User: A loop phenylalanine stands out beside the helices at this site on a class I SAM-dependent methyltransferase from Caballeronia. How does my nanobody engage it?

Target sequence: MSWTAGYNNSVAYTTGFYQEQSPTYLNACLVMQRVAPPSIEKFTYCELGFGQGLTSLILAATHPQGDFYACDFNPVHVLAAASIRDEAKLSNLTLPENSFGELAQGKVELPMFDYITMHGIISWISDETRAQIVQFLKRYLKPGGVVQVSYNAMPGLAQVLPLRRSRRGYA

Starting nanobody: QVQLQESGGGLVQPGGSLRLSCAASGSISSKSIMGWYRQAPGKQREPVAISLNGKLEFYAEPVKGRFTISRDNAQNKVYLQMNSLKPEDTAVYYCWLVEFGTGEGSWGQGTQVTVSS

Predicted starting complex, target first:
Amino acid sequence: MSWTAGYNNSVAYTTGFYQEQSPTYLNACLVMQRVAPPSIEKFTYCELGFGQGLTSLILAATHPQGDFYACDFNPVHVLAAASIRDEAKLSNLTLPENSFGELAQGKVELPMFDYITMHGIISWISDETRAQIVQFLKRYLKPGGVVQVSYNAMPGLAQVLPLRRSRRGYA
Amino acid sequence: QVQLQESGGGLVQPGGSLRLSCAASGSISSKSIMGWYRQAPGKQREPVAISLNGKLEFYAEPVKGRFTISRDNAQNKVYLQMNSLKPEDTAVYYCWLVEFGTGEGSWGQGTQVTVSS
């Protein structure tokens, strides 16, 4: 088993669309916890570790009011997703080509985000990459912004942890 | 909420073919995403094929080359042509839609596909 940029390349980690990453789902979860959600009328959104990019592609295609960013540790994933984005003519999805270390250090101009999501990556990545994710959240999450983290202990198992300004237990 | 109705499931021998169809009722943007998921006994529901606007198609690896998704945007229908069927394809197949604008997902009731000799 090998690692590329803190990922386990021999394990497929994003093979489908995960509705628990959607703004609508996350907002419903926040309302049920009696927390005011971000507006869905206009928002910024970032997926970390997007894999094949299906979630971000579908969310961008179905939320024209959203400004979507998707970052991945594998440049092959970035190029493949960009090809699909361009063929679909999605103007609201930005796929930075920078390494995640560069993004976490603020070497690229990115907006502040209302939503930052990650599905199934936390348990597969190195300690260095986890630290970079914490740096990214500190730099780019808006006050009142939402972090969603899904742990992938078994296929299809997911936990949605909508946290304001920080991730679950991370404040 | 959009109503989805599947048809075309059934019993088929290994190597056989089936064509599933799904119609979305109501007023649906042609920019909405449609596709197919499946759930085998004791397994989690998994994506099979997804059509983005009828031009871009995504397939799960086990079905690539054997299944073909197609979409009729004017009728808000999606189809799944399933060829070279294997016992491993036995599952309830669900039509699936994500609405343009809201991103809200909807599911059909499912249609059983059984591949057995």
């Amino acid at each position: 088993m090998s690692w590329t940029a803190g990922y386990n390349n021999s394990v497929a980690y994003t093979t489908g669309f995960y509705q628990e990453q959607s703004p609508t789902y996350l907002n419903a979860c926040l309302v049920m916890q009696r927390v005011a959600p971000p507006s869905i009328e206009k928002f910024t959104y970032c997926e970390l570790g997007f894999g094949q990019g299906l979630t971000s592609l579908i969310l961008a295609a179905t939320h024209p009011q959203g400004d979507f960013y998707a970052c991945d540790f594998n440049p092959v994933h970035v190029l493949a997703a960009a090809s699909i984005r361009d063929e679909a003519k999605l103007s609201n999805l930005t796929l930075p080509e920078n390494s995640f270390g560069e993004l976490a250090q603020g070497k690229v101009e990115l907006p502040m985000f209302d939503y930052i999501t990650m599905h199934g990556i936390i348990s597969w990545i190195s300690d260095e990459t986890r630290a970079q994710i914490v740096q990214f959240l500190k730099r780019y999450l808006k006050p009142g912004g939402v972090v969603q983290v899904s742990y992938n202990a078994m296929p299809g198992l997911a936990q949605v942890l909508p946290l304001r300004r920080s991730r679950r237990g991370y404040a | 909420q959009v109503q989805l109705q599947e048809s075309g499931g059934g019993l088929v021998q290994p190597g056989g073919s089936l064509r599933l169809s799904c119609a979305a009722s109501g007023s649906i943007s042609s920019k909405s995403i449609m596709g197919w998921y499946r759930q085998a006994p004791g397994k989690q529901r998994e994506p099979v094929a997804i059509s983005l606007n009828g031009k871009l198609e995504f397939y799960a690896e086990p079905v690539k080359g054997r299944f073909t998704i197609s979409r009729d945007n004017a009728q808000n229908k999606v189809y799944l042509q399933m060829n070279s069927l294997k016992p491993e394809d036995t599952a309830v197949y669900y039509c699936w839609l994500v609405e343009f604008g809201t991103g809200e997902g909807s599911w059909g009731q499912g249609t059983q596909v059984t591949v057995s000799s």

Expert: Every structure and binding outcome here is predicted from a modelled interface, not measured. Numbering is sequential along each chain, without an antibody scheme.

That phenylalanine is target Phe17. Binder Trp96 lies against it, and binder Tyr37 hydrogen-bonds to its backbone. CDR1 and CDR3 cover target Ile58 and Thr62, while CDR2 reaches target Leu54, Ile84, Glu87 and Ala88. This starting design is the reference until another scores above it.

User: Binder Phe58 in CDR2 rests on target Leu54 and Ile84. What does F58M do?

Expert: Predicted affinity falls sharply, and the design has no reliable pose. Methionine is also hydrophobic, but its flexible, unbranched chain may fit this patch poorly.

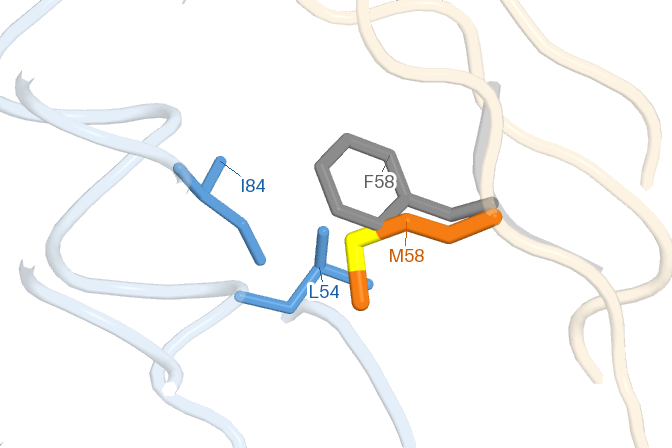
F58M is overlaid on the reference pose, with the old side chain gray, the new one orange, and target Leu54 and Ile84 blue. In every panel, a dashed line is a polar contact in that particular model; the description keeps to bonds found in a majority of the models.

User: Binder Leu52, also in CDR2, only grazes target Ala61 and Ala88. How about L52Y?

Expert: It scores far below the reference. No convincing complex emerges, possibly because the space by these alanines cannot take an aromatic ring.

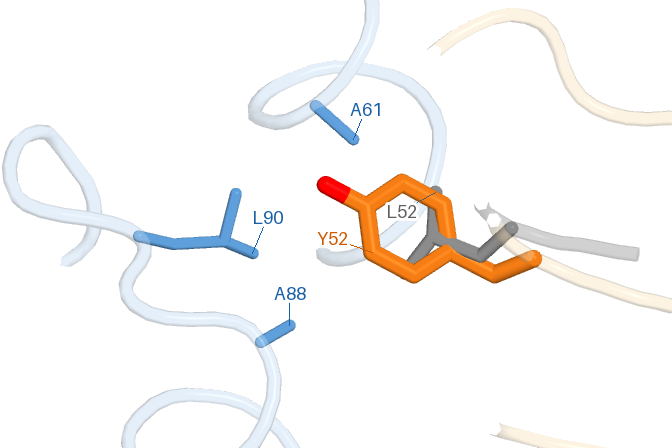
L52Y is shown with target Ala61, Ala88 and Leu90.

User: In CDR3, Val98 sits against target Ile58 and Thr62. What happens with V98F?

Expert: There is a large fall in predicted affinity. The binder's placement becomes uncertain, and a plausible cause is that phenylalanine crowds the helix that valine already reaches.

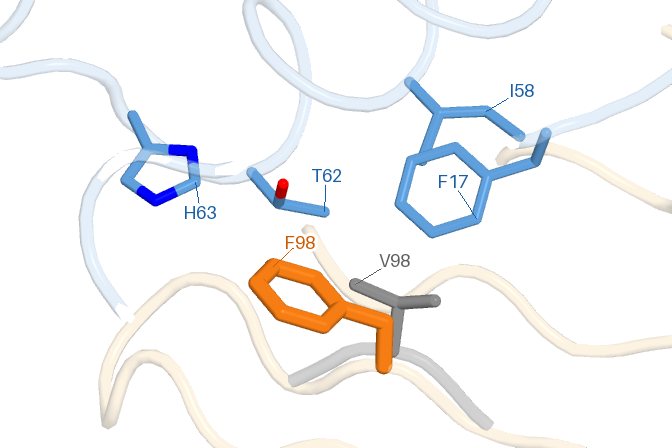
V98F is laid onto the reference pose near target Phe17, Ile58, Thr62 and His63.

User: The backbone of CDR3 Thr102 hydrogen-bonds to target Thr24 and His63. What about T102S?

Expert: That design scores far below the reference and lacks a dependable pose. Serine keeps the hydroxyl but loses a methyl group, so threonine's branching may help shape the loop.

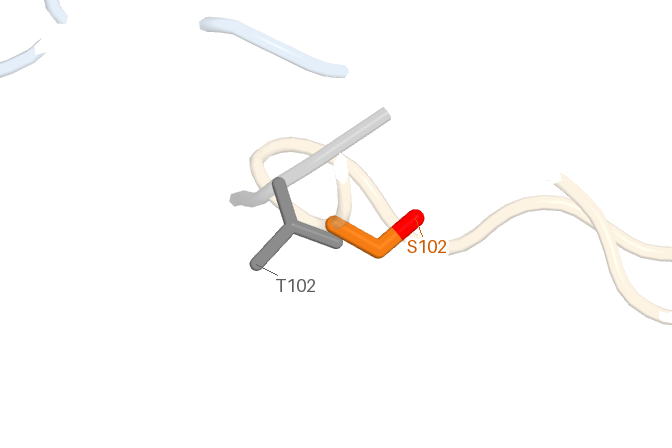
T102S is overlaid on the reference pose, with no target residue close enough to draw.

User: Back at binder Leu52, with its light touch on target Ala61 and Ala88, how does L52H fare?

Expert: Predicted affinity falls steeply, with no trustworthy binding arrangement. Histidine and tyrosine both bring rigid rings with polar groups, which may suit this spot less than an aliphatic chain.

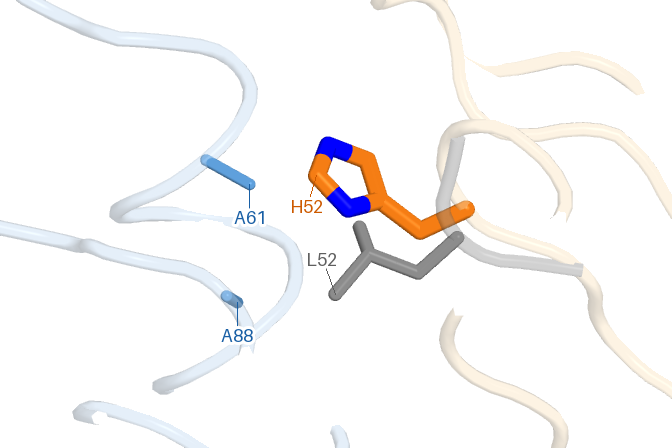
L52H appears on the reference pose beside target Ala61 and Ala88.

User: And V98S, at the binder valine that contacts target Ile58 and Thr62?

Expert: It scores far below the reference, and its pose is unresolved. Serine probably gives up nonpolar packing. Taken with V98F, this suggests the position needs both modest size and hydrophobic character.

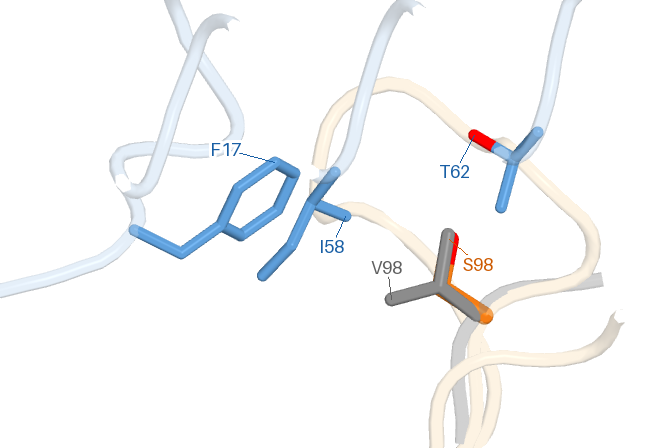
V98S is superimposed on the reference pose by target Phe17, Ile58 and Thr62.

User: CDR3 Glu99 just brushes target Thr62. What does E99R give?

Expert: Predicted affinity falls a long way, and the binder cannot be placed reliably. So faint a contact does not explain this, though reversing the charge might disturb the loop.

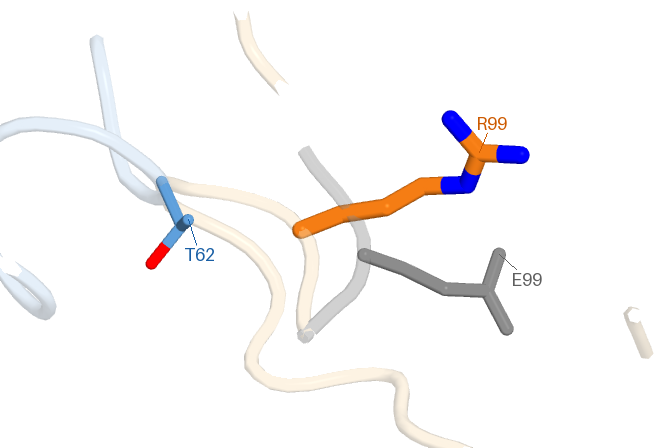
E99R is shown on the reference pose next to target Thr62.

User: What if binder Phe58, lying on target Leu54 and Ile84, takes the change F58L?

Expert: Predicted affinity rises, and this design becomes the reference. Binder Leu58 keeps the contact with target Ile84 but no longer packs against Leu54. A compact, branched hydrophobe may fit here better than either a broad ring or flexible methionine.

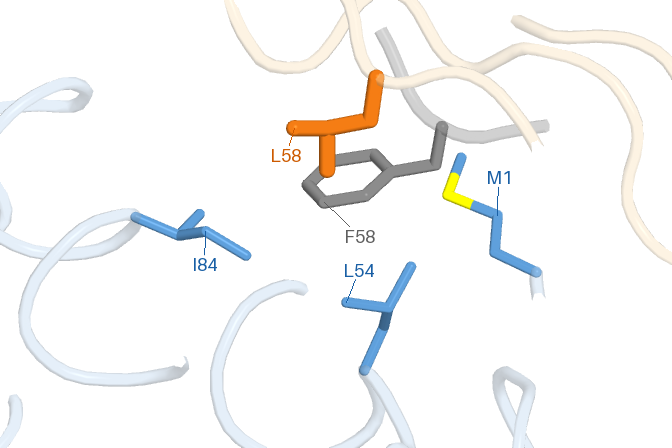
F58L is shown with target Met1, Leu54 and Ile84.

User: Nearby in CDR2, Leu56 contacts target Glu87 and Ala88. What does adding L56A do?

Expert: The design scores above the reference and replaces it, carrying L56A/F58L. Alanine keeps both contacts, and binder Leu52 now settles against target Ala88. The smaller side chain probably lets CDR2 sit closer, although binder Glu57 also ends up near target Glu87, a potentially repulsive pairing.

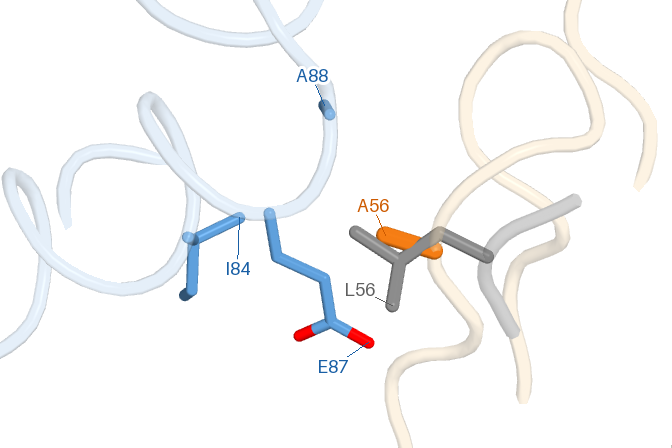
L56A appears beside target Ile84, Glu87 and Ala88.

User: In this reference, CDR3 Phe100 lies against target Thr62 and Pro64. How does F100L compare?

Expert: Predicted affinity falls heavily, leaving no credible pose. The flat ring may cover the target proline in a way that leucine cannot.

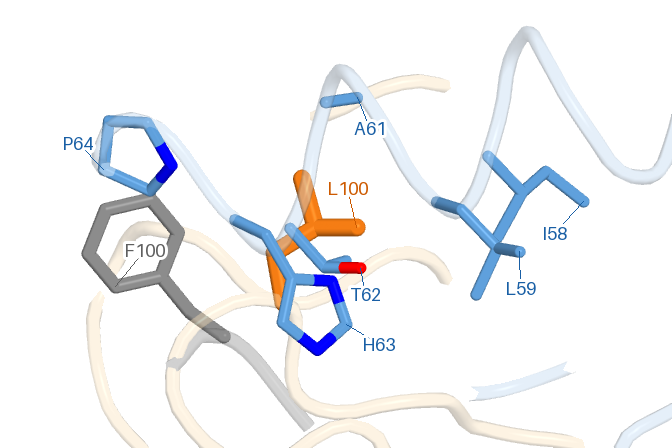
F100L is overlaid on the reference pose among target Ile58, Leu59, Ala61, Thr62, His63 and Pro64.

User: CDR3 Gly103 skims target Phe17, Gln19, Thr62 and His63. What follows from G103Y?

Expert: It scores far below the reference. Tyrosine reaches target Ser22, Thr24 and Tyr25, but binder Val98 loses its packing with target Ile58, and binder Tyr37 its hydrogen bond to target Phe17. The two glutamates also separate. The ring seems to win its contacts by unsettling the rest of the interface.

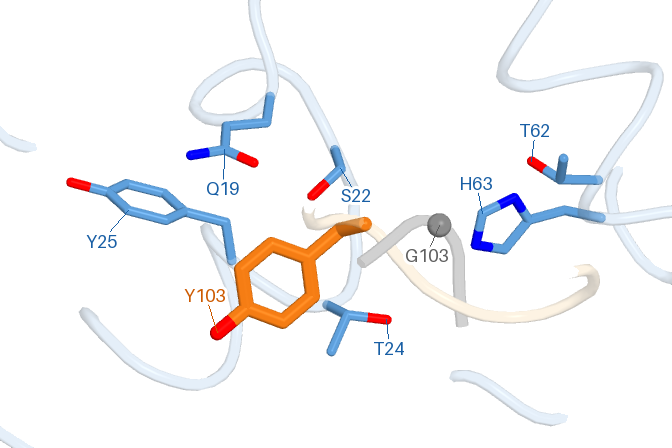
G103Y is shown with target Gln19, Ser22, Thr24, Tyr25, Thr62 and His63.

User: What about T102D, where the binder backbone bonds to target Thr24 and His63?

Expert: Predicted affinity falls markedly, and the docking is uncertain. Aspartate adds a charge and, like serine, lacks threonine's beta branch, either of which could disturb the loop.

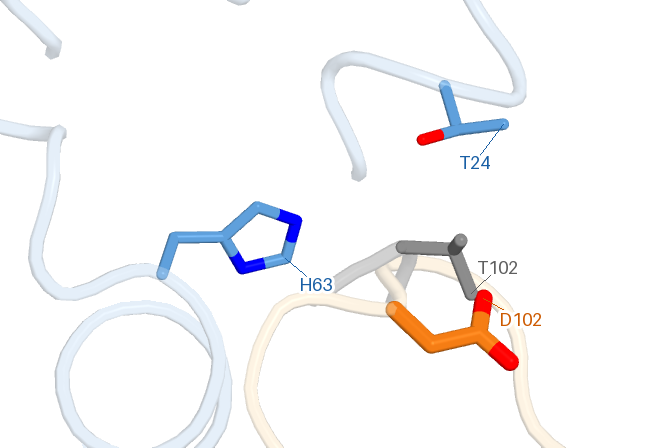
T102D appears beside target Thr24 and His63.

User: And T102P, at that same hydrogen-bonding threonine?

Expert: This design also scores far below the reference, without a well-defined pose. Proline removes the backbone NH and restricts the chain's angles, so it probably cannot reproduce the shape that threonine supports.

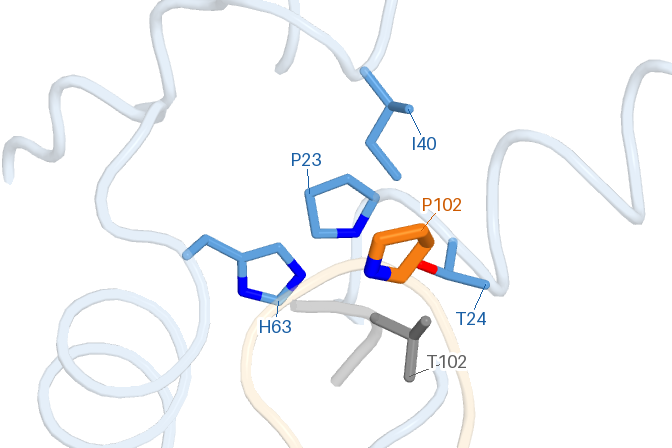
T102P is laid onto the reference pose near target Pro23, Thr24, Ile40 and His63.

User: CDR2 Ile50 currently touches target Leu54. What is the effect of I50L?

Expert: Predicted affinity is about level, so the reference keeps isoleucine. Leucine contacts target Ile58 instead, while binder Pro47 and Leu58 pick up target Trp3, and binder Lys55 meets target Lys89. The rearranged packing appears roughly equivalent, despite the added contacts.

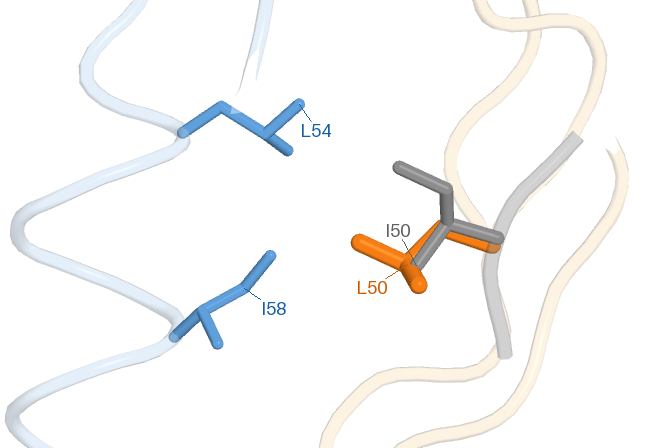
I50L is shown with target Leu54 and Ile58.

User: Returning to binder Gly103, in glancing contact with target Phe17, Gln19, Thr62 and His63, what does G103A do?

Expert: Predicted affinity rises, making L56A/F58L/G103A the reference. Alanine lightly touches the same residues plus target Ser22 and Leu59. The backbone of binder Gly101 gains a hydrogen bond to target His63, while binder Tyr37 and Thr102 lose their hydrogen bonds to the target. That exchange does not clearly explain the gain. A methyl may fill a little space or steady the loop where tyrosine is too large.

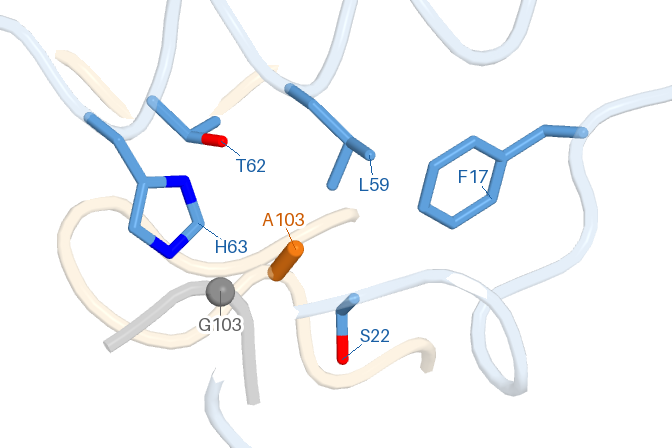
G103A appears among target Phe17, Ser22, Leu59, Thr62 and His63.

User: Binder Ala56 sits on target Glu87 and Ala88. How does A56Y turn out?

Expert: It scores far below the reference, with no reliable placement. Alanine, leucine and tyrosine rank in order of smallness here, which suggests little room against this helix.

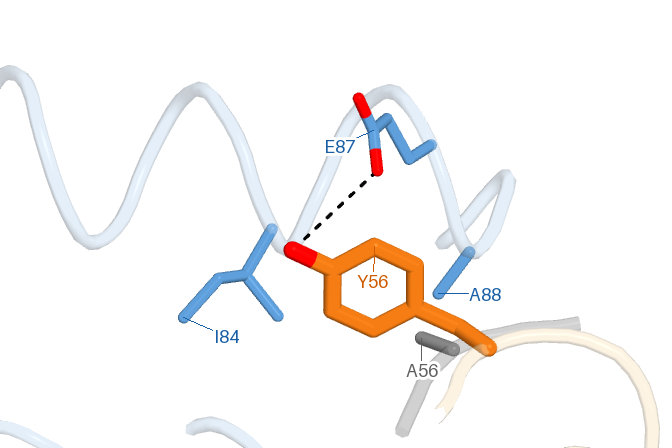
A56Y is shown beside target Ile84, Glu87 and Ala88.

User: Lys31 in CDR1 has no consistent contact with the target. What about K31I?

Expert: Predicted affinity falls sharply, and the pose is in doubt. The contacts offer no explanation; an indirect effect on the shape of CDR1 is only a possibility.

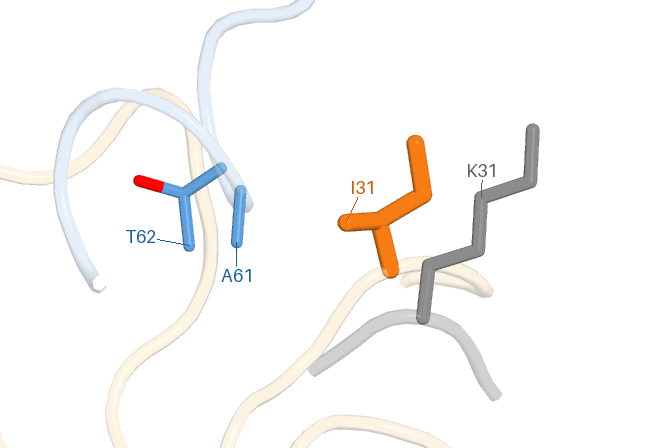
K31I is overlaid on the reference pose near target Ala61 and Thr62.

User: With Ala103 in the binder, Phe100 still rests on target Thr62 and Pro64. What does F100L do in this setting?

Expert: The design scores below the reference, by a smaller margin than before. Leucine keeps both contacts, but the pose shifts. Binder Ala103 gains packing with target Gln19, whereas binder Val98 loses target Phe17 and Ile58, and binder Gly101 loses its bond to target His63. The ring may therefore help position the whole of CDR3.

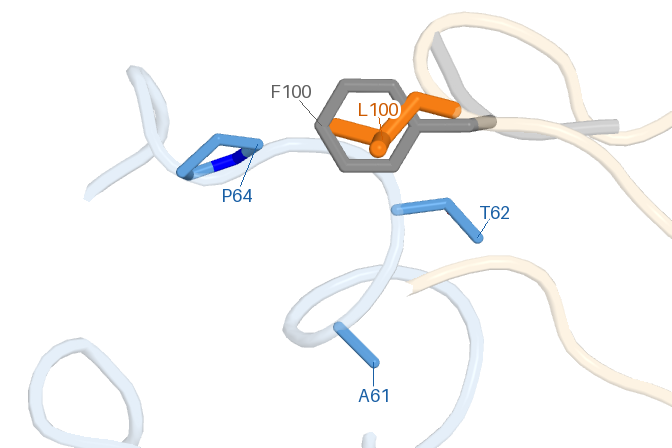
F100L appears with target Ala61, Thr62 and Pro64.

User: Which design is best overall?

Expert: L56A/F58L/G103A scores far above the starting nanobody, and its modelled interface is confident.

Final sequence: QVQLQESGGGLVQPGGSLRLSCAASGSISSKSIMGWYRQAPGKQREPVAISLNGKAELYAEPVKGRFTISRDNAQNKVYLQMNSLKPEDTAVYYCWLVEFGTAEGSWGQGTQVTVSS

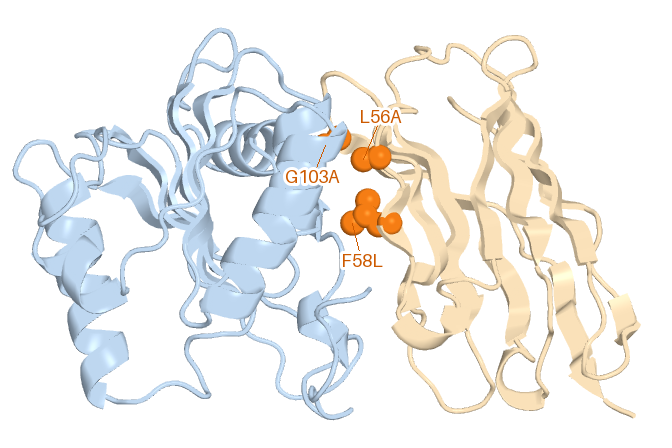
The final complex shows the target in pale blue and the binder in pale orange, with the L56A/F58L/G103A side chains as orange spheres.

User: What does this target want from a binder?

Expert: The predictions favor a hydrophobic core, with binder Trp96 and Val98 against target Phe17 and Ile58. Binder Ile33 and Leu52 also meet target Ile58, while binder Pro47 and Ile50 cover target Leu54, and leucine serves about equally at position 50.

In CDR3, they favor a small branched hydrophobe at 98, phenylalanine at 100 over target Thr62 and Pro64, threonine at 102 and alanine at 103. Backbone hydrogen bonds link binder Gly101 to target Thr62 and His63, and binder Gly105 to target Gln19.

In CDR2, they favor compact side chains: alanine at 56 against target Glu87 and Ala88, and leucine at 58 against target Ile84. Binder Asn53 adds a hydrogen bond to the backbone of target Ala88.

The binder changes they disfavor are rings at 52, 56, 98 and 103, serine at 98, methionine at 58, leucine at 100, and serine, aspartate or proline at 102. K31I and E99R also lower predicted affinity greatly, so a residue with little target contact is not necessarily free to change.